# Fitting an antibody to a Rhizobium BON domain

This site on a BON domain-containing protein from Rhizobium mixes hydrophobic and charged side chains along its helices, beside a loop with exposed backbone. An antibody Fv must cover the greasy patches without leaving polar groups buried and unpaired. All structures here are computed, and each reported change in binding is a prediction rather than a measurement.

Target: MVFKPGTFFGEQPEIEVEFKNHAKLEEDIANALAVAGGIDAADVNVTVDGAGVVLSGSVATQEEIARATAVAEAISGTHPVRNDIAIG

Starting Fv: VH: QVQLVESGGGLVKPGGSLRLSCAASGFTFSLSGLNWVRQAPGKGLEWVGRIQSEAFNYTTDHAAPVKGRFAISRDDSENTLYLQMNSLKTEDTAVYYCTTRVVLEEGGSLRLGFVWGQGTMVTVSS VL: DIQMTQSPSSLSASVGDRVTITCRAGQSVSTQLNWYQQKPGKAPKLLIYAASDLQSGVPSRFSGSGSGTDFTLTISSLQREDFATYYCQQYYGYLSFGGGTKVEIK

Co-folded model of the target and the binder:
Amino acid sequence: MVFKPGTFFGEQPEIEVEFKNHAKLEEDIANALAVAGGIDAADVNVTVDGAGVVLSGSVATQEEIARATAVAEAISGTHPVRNDIAIG
Amino acid sequence: QVQLVESGGGLVKPGGSLRLSCAASGFTFSLSGLNWVRQAPGKGLEWVGRIQSEAFNYTTDHAAPVKGRFAISRDDSENTLYLQMNSLKTEDTAVYYCTTRVVLEEGGSLRLGFVWGQGTMVTVSS
Amino acid sequence: DIQMTQSPSSLSASVGDRVTITCRAGQSVSTQLNWYQQKPGKAPKLLIYAASDLQSGVPSRFSGSGSGTDFTLTISSLQREDFATYYCQQYYGYLSFGGGTKVEIK
């Protein structure tokens, strides 16, 4: 059964319904990052929560951060993508 | 190369049914949300509906004029999107396009874009 | 559904003219707005995405601006191949399109 709480702060019902598939969305994004060109994603983590998709961990270059963000945004649906990846 | 190809259009009488297909290649179809858009002769573009990926439970949404008459489905193993059209009306006469957001590589950068098929014509006439 | 109001519905212009087309959304769509060019018998061709970003292969005479509810497509010096119909499209919510602007030769 999917729990659908009342709207807080104007959030859309689709965000609440999608909670039950967080693991699938994390897996899909992680797999897409692993096969994307120009990214060494071995130390990139993908977390999905009620506020959206968070990318964290580290990559070698700023360009890799930009590539990872684009890949995640193509898959995230209505979930916003937040980028906490460090260069290291 | 990213490609979408629609098929299944034709002439059908009012009240009839037709199923359109959209064959996809060049991107990971199973991760994409997919849209149907139509254009009546001499008229503008009109969104028909969408189907989301497995991560979003394959949820479908339809524009009001077609809700209850059209159904959207997908076969991720065949990279194919479908539009089942029932109880067709003359105002459903249009070219039907499929379109989707994709990641494109341009000038060494990745960016989001929309790819469209060339369309398939549906004519609903007595 | 987010209503898109596009104006003008048609215009006549000469080669070399500056052309401006506007699109207004019924609610904010942030910068999630595309512009398309369509010629008879063809699928729409993406010109501008994210309100202002030029698609690869599109001539630099095309530019887009705006955010929120008000958006503009500008063709700085119209060429013969630019006579077509133009559409705005938002993707903040379910897709919706402006009514189109037919650009005709004067």

H: and L: mark the antibody's heavy and light chains, each numbered sequentially; unprefixed residues belong to the target. Each round mutates the parent sequence, meaning the best design so far.

## The heavy-chain loops

Problem 1. H:Leu31 packs against Asp28 and Ile75. What does H:L31K do?

Solution. Predicted affinity is lower, and no reliable pose emerges. Lysine could in principle pair with Asp28, but probably covers Ile75 less well than leucine.

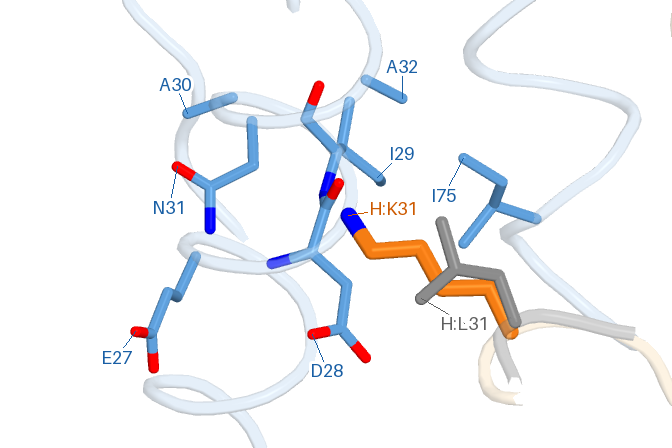
H:L31K laid onto the parent's pose near Asp28 and Ile75, with the old side chain gray, the new one orange and the target blue. Only one of the repeated predictions is pictured each time, with dashes for its possible hydrogen bonds; the discussion ignores those that don't recur across predictions.

Problem 2. H:Arg111 has no lasting contact with the target. Does H:R111H matter?

Solution. It is expected to help and joins the parent sequence. The histidine only grazes Ala70, too little to explain the gain.

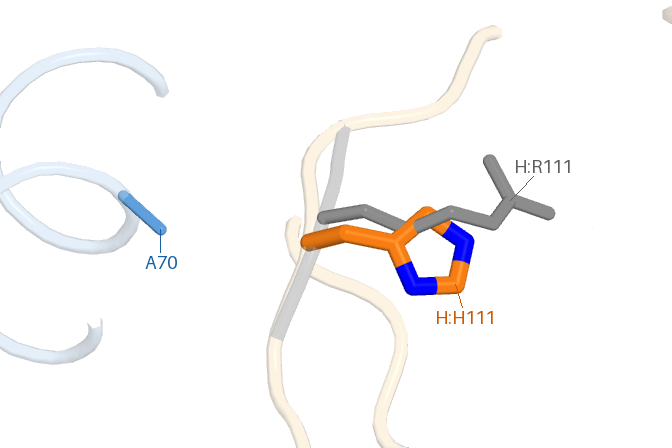
H:R111H beside Ala70.

Problem 3. H:Leu31 rests on Asp28 and Ile75, while H:Arg101 hydrogen-bonds to the backbone of Glu73 and Gly77. How does H:L31F/H:R101V fare?

Solution. The variant is less likely to bind, by the model, and its pose is uncertain. Valine cannot supply those side-chain hydrogen bonds and phenylalanine may crowd the helix, so either could be responsible.

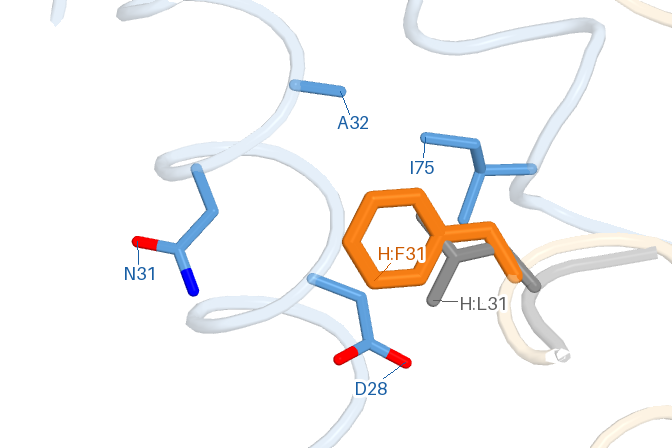
H:L31F near Asp28, Ala32 and Ile75.

Problem 4. H:Phe56 lies against Leu25, Ser76, Gly77 and His79. What follows from H:F56Q?

Solution. Predicted affinity is much lower, with no dependable pose. A flexible amide probably cannot replace the ring's broad packing surface.

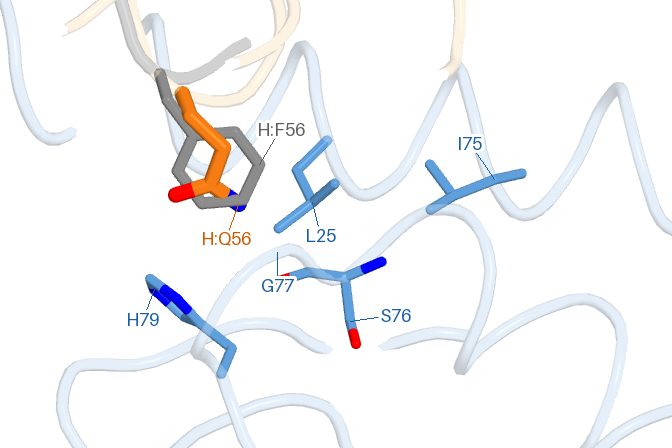
H:F56Q laid onto the parent's pose near Leu25, Gly77 and His79.

Problem 5. H:Arg50 brushes Thr78, H:Ala55 packs on Lys24 and Leu25, and H:His111 grazes Ala70. What about H:R50H/H:A55W/H:H111I?

Solution. The combination is expected to hurt badly, and the model cannot place it confidently. Tryptophan in an alanine's space is a plausible cause, though it is not tested alone.

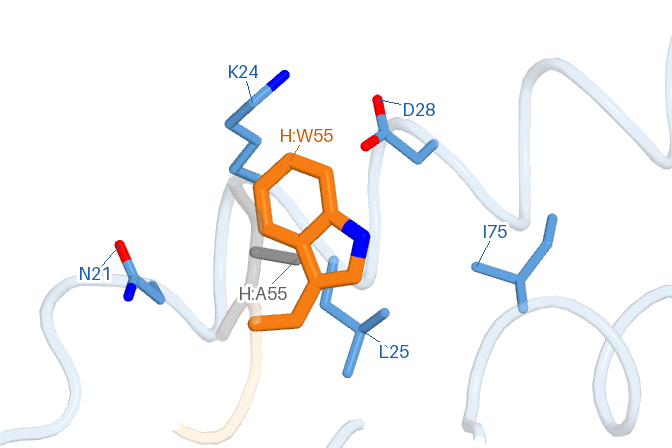
H:A55W near Lys24, Leu25 and Asp28.

Problem 6. H:Arg50 only skims Thr78. What is the effect of H:R50K?

Solution. Predicted affinity is about level, so the parent sequence stays. The pose shifts and lysine makes no steady contact, suggesting that the touch on Thr78 contributes little.

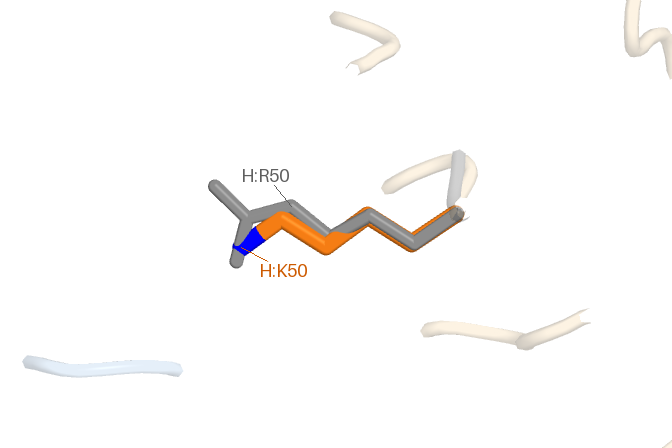
H:R50K with the old binder laid onto the new pose and no target residue close enough to draw.

## The light chain and the rim

Problem 7. L:Gln32 makes no steady contact. What does L:Q32Y change?

Solution. This design is more likely to bind, by the model, and is carried forward. Tyrosine just reaches Pro80. Aromatic rings pair well with proline, but so light a contact is only a tentative explanation.

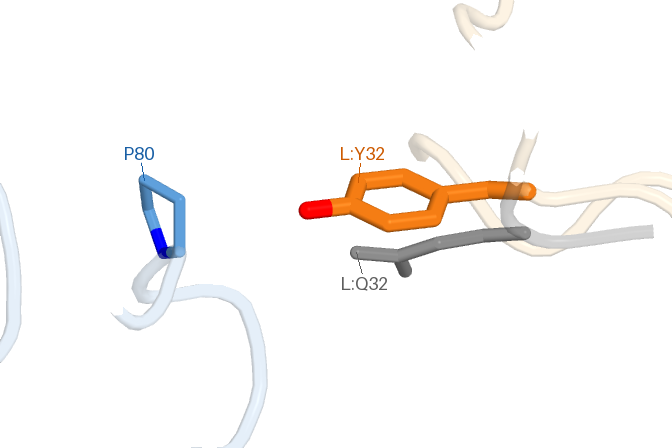
L:Q32Y beside Pro80.

Problem 8. H:Val103 packs on Val71, and H:Ser109 brushes Arg67. How does H:V103A/H:S109N compare?

Solution. Predicted affinity is higher, and both mutations are kept. Alanine still meets Val71, asparagine lightly touches Glu63 and Arg67, and H:Glu105 regains the salt bridge to Arg67 seen in the starting design. The loop may sit better, but neither mutation can be credited alone.

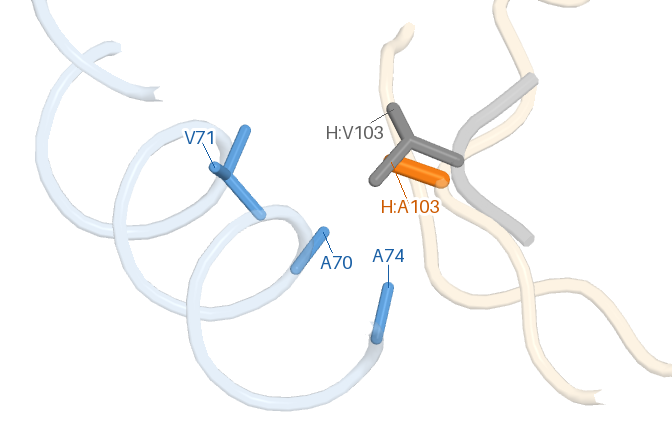
H:V103A near Ala70, Val71 and Ala74.

Problem 9. H:Asn57 now packs on Val17, while L:Ser30 and L:Tyr94 have no steady contacts. What comes of H:N57S/L:S30N/L:Y94P?

Solution. The model sees little difference, and none is adopted. Serine hydrogen-bonds to Asn21 in place of the Val17 contact, perhaps an even trade. Neither light-chain position engages the target.

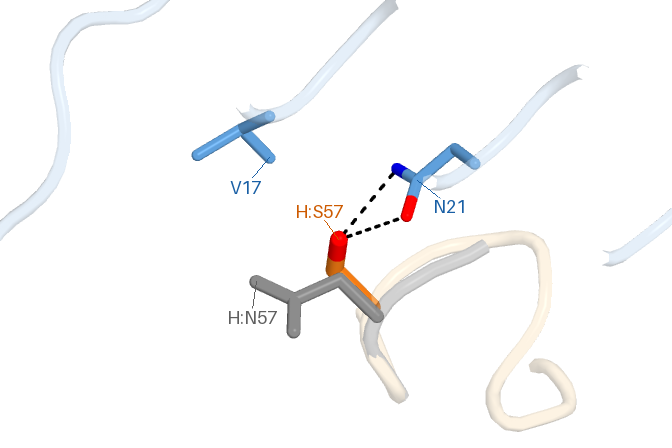
H:N57S near Val17 and Asn21.

## The helical face

Problem 10. H:Leu31 covers Asp28 and Ile75, and H:Ala103 meets Val71. What does H:L31I/H:A103Y do?

Solution. Predicted affinity hardly moves, and the parent sequence stands. Isoleucine keeps leucine's partners, tyrosine spreads over Ala32, Val71 and Ala74, and H:Leu110 also reaches Val71. Added contact need not improve a prediction, although the two mutations could be offsetting each other.

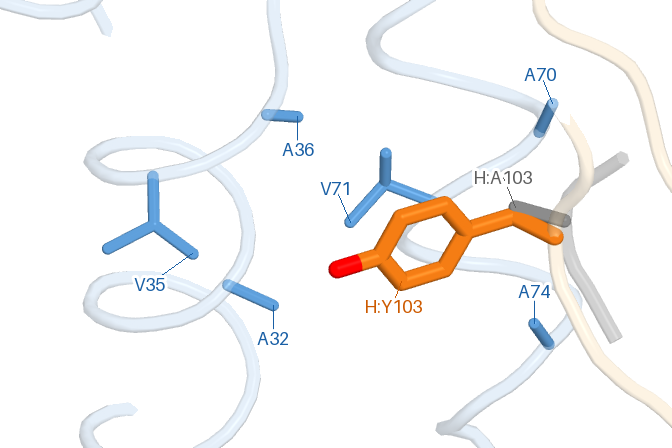
H:A103Y near Ala32, Val71 and Ala74.

Problem 11. H:Ala55 packs on Lys24 and Leu25, and H:Leu112 on Glu73 and Ala74. What happens with H:A55T/H:L112H?

Solution. The pair is expected to hurt greatly. Threonine keeps its packing and hydrogen-bonds to Asp28, but histidine merely grazes Ala70, and the pose shifts. H:Arg101 gains packing on Glu73 and Ala74 while losing its bond to Gly77. The H:Glu54–Lys24 salt bridge and the H:Gly108–Arg67 backbone bond also go. These losses apparently outweigh the gains, whichever mutation causes them.

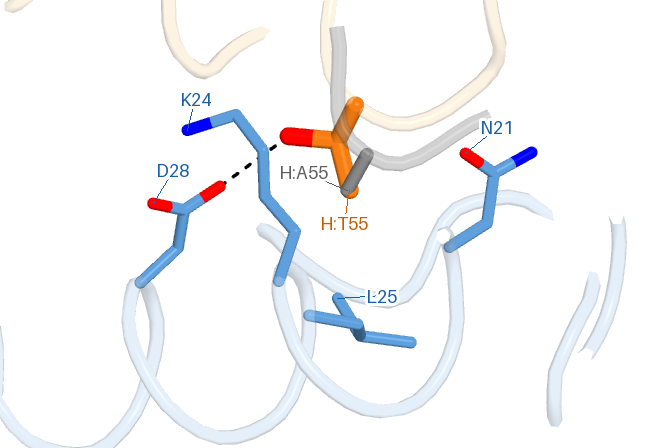
H:A55T near Lys24, Leu25 and Asp28.

Problem 12. H:Leu110 packs against Arg67. What is predicted for H:L110G?

Solution. The variant is far less likely to bind, by the model, which finds no convincing pose. Glycine probably both uncovers the arginine's aliphatic stem and loosens the binder's loop.

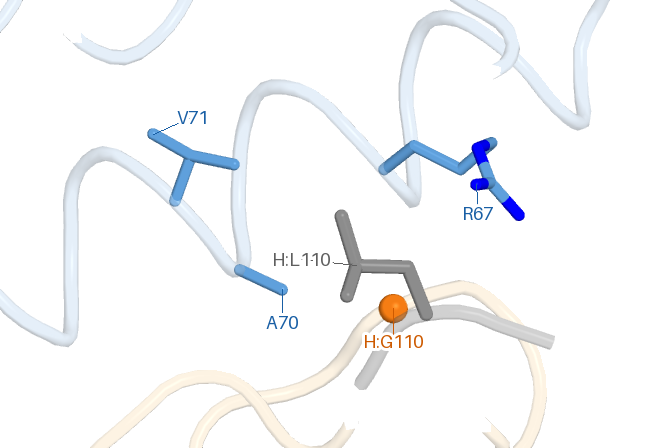
H:L110G laid onto the parent's pose near Arg67, Ala70 and Val71.

Problem 13. H:Ala55 sits against Lys24 and Leu25. How does H:A55L fare?

Solution. Predicted affinity drops sharply, and the pose is unresolved. Together with the tryptophan and threonine variants, this suggests little room beyond a methyl group.

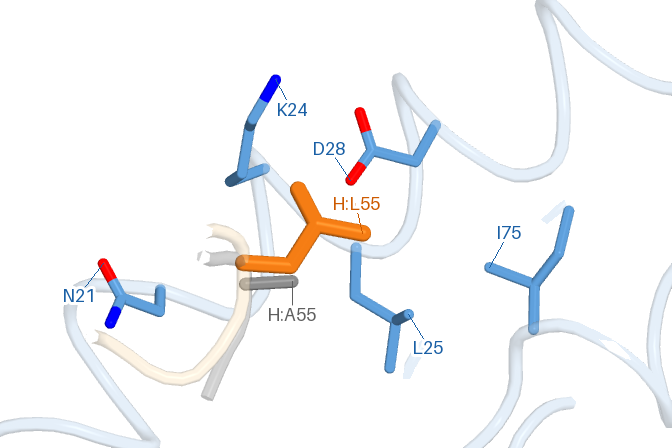
H:A55L laid onto the parent's pose near Lys24, Leu25 and Asp28.

## The Ser76–Pro80 loop and its neighbours

Problem 14. H:Phe56 packs on Leu25, Ser76, Gly77 and His79; H:Arg101 bonds to the Glu73 and Gly77 backbone; L:Tyr94 has no steady partner. What does H:F56Y/H:R101K/L:Y94P do?

Solution. The set is expected to help and enters the parent sequence. H:Tyr56 keeps the ring's packing, extends it to Thr78, and hydrogen-bonds to His79 and the backbone of Gly77 and Thr78. H:Lys101 bonds to the Glu73 and Ser76 backbone and packs on Glu73 and Ala74, while L:Pro94 makes no steady contact. Elsewhere, H:Asn57 bonds to Asn21, and L:Tyr32 both packs on and bonds to Glu73. Better pairing of polar groups plausibly explains the gain, but no mutation is isolated.

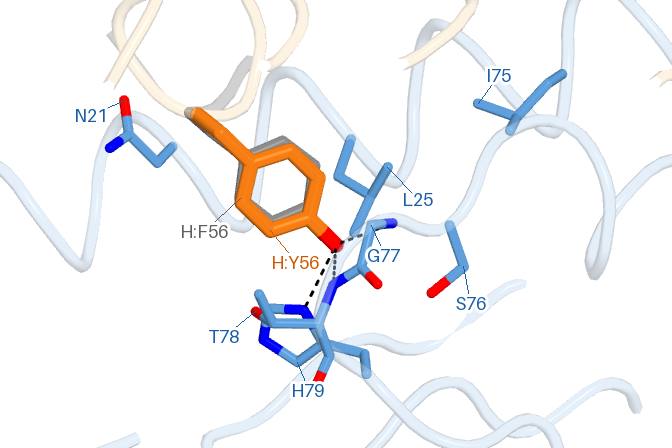
H:F56Y near Leu25, Gly77, Thr78 and His79.

Problem 15. In this parent sequence, H:Ala55 still packs on Lys24 and Leu25. What does H:A55L do here?

Solution. It is again expected to hurt severely. Leucine touches the same residues, but H:Glu54 loses its packing and salt bridge with Lys24, and H:Leu31 leaves Asp28. The extra bulk seems to push its neighbours off the helix.

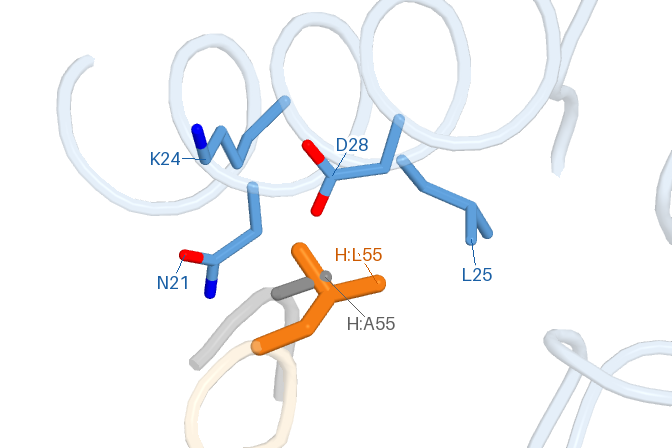
H:A55L near Asn21, Lys24, Leu25 and Asp28.

Problem 16. L:Tyr92 packs on Pro80. What about L:Y92W?

Solution. Predicted affinity is essentially unchanged, so tyrosine stays. Tryptophan also packs on Pro80, suggesting that either ring serves.

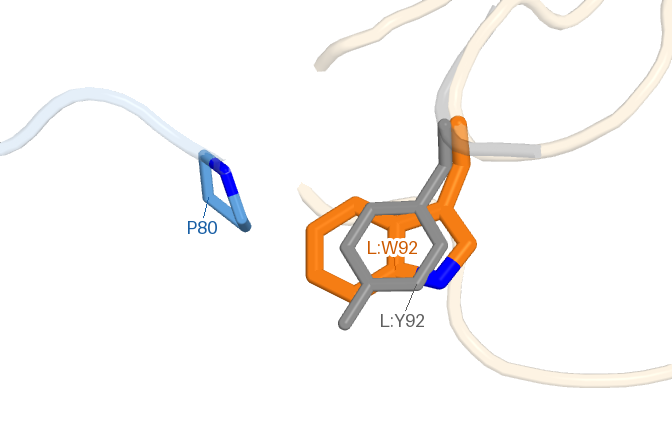
L:Y92W beside Pro80.

Problem 17. H:Tyr56 packs on Leu25 and Ser76 through His79, with hydrogen bonds to that loop, and L:Tyr92 rests on Pro80. How does H:Y56N/L:Y92V compare?

Solution. The variant is less likely to bind, by the model. Asparagine retains only the bond to His79, and valine merely brushes Thr78. H:Glu54 loses Lys24 and H:Lys101 stops packing on Glu73, though H:Lys101 gains a bond to the Gly77 backbone and H:Asn57 packs on Asn21. Lost aromatic packing is the likely cause, with each ring's share unknown.

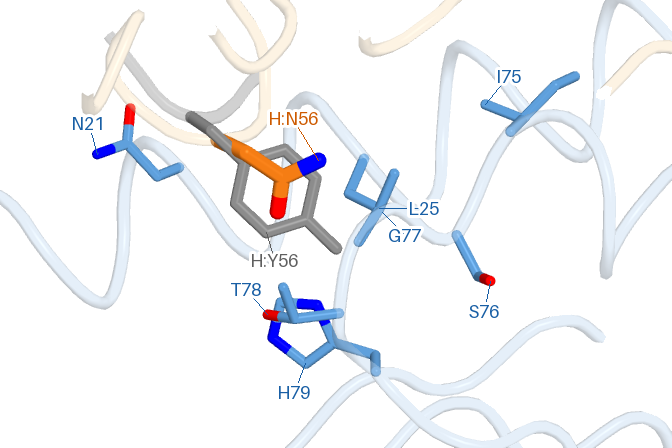
H:Y56N near Leu25, Gly77, Thr78 and His79.

## The whole interface

The best design comes from round 14 and carries H:F56Y/H:R101K/H:V103A/H:S109N/H:R111H/L:Q32Y/L:Y94P. Its predicted affinity is far higher than the starting design's, and its interface is modelled with confidence.

Final Fv: VH: QVQLVESGGGLVKPGGSLRLSCAASGFTFSLSGLNWVRQAPGKGLEWVGRIQSEAYNYTTDHAAPVKGRFAISRDDSENTLYLQMNSLKTEDTAVYYCTTKVALEEGGNLHLGFVWGQGTMVTVSS VL: DIQMTQSPSSLSASVGDRVTITCRAGQSVSTYLNWYQQKPGKAPKLLIYAASDLQSGVPSRFSGSGSGTDFTLTISSLQREDFATYYCQQYYGPLSFGGGTKVEIK

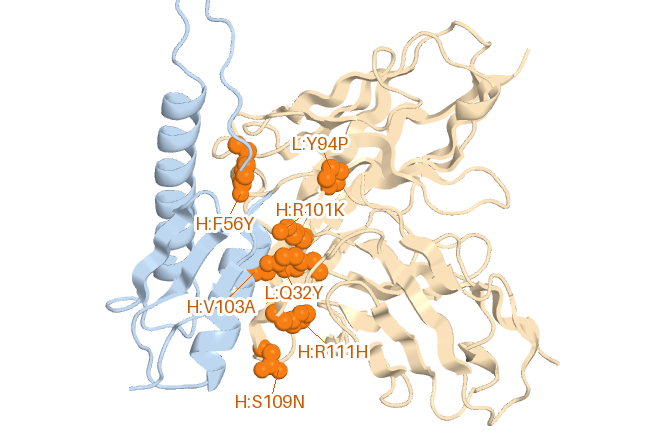
The final complex, with the target pale blue, the binder pale orange and side chains that differ from the start as orange spheres.

Against Leu25 and the Ser76–His79 loop, the predictions favor an aromatic ring at H:56, with tyrosine adding hydrogen bonds. They favor alanine at H:55, an aliphatic residue at H:31 over Ile75, and leucine at H:110 against Arg67. The best design also places H:Leu112 on Glu73 and Ala74, and a long, basic hydrogen-bond donor at H:101 beside the target's backbone, though neither position is tested alone. H:Glu54 and H:Glu105 supply salt bridges to Lys24 and Arg67.

Near Pro80, the model favors tyrosine at L:32 and accepts tyrosine or tryptophan at L:92. It prefers histidine to arginine at H:111 for unclear reasons, while H:103 appears tolerant of size. The predictions argue against enlarging H:55, putting lysine at H:31, trading the H:56 ring for an amide, or stripping the side chain from H:110.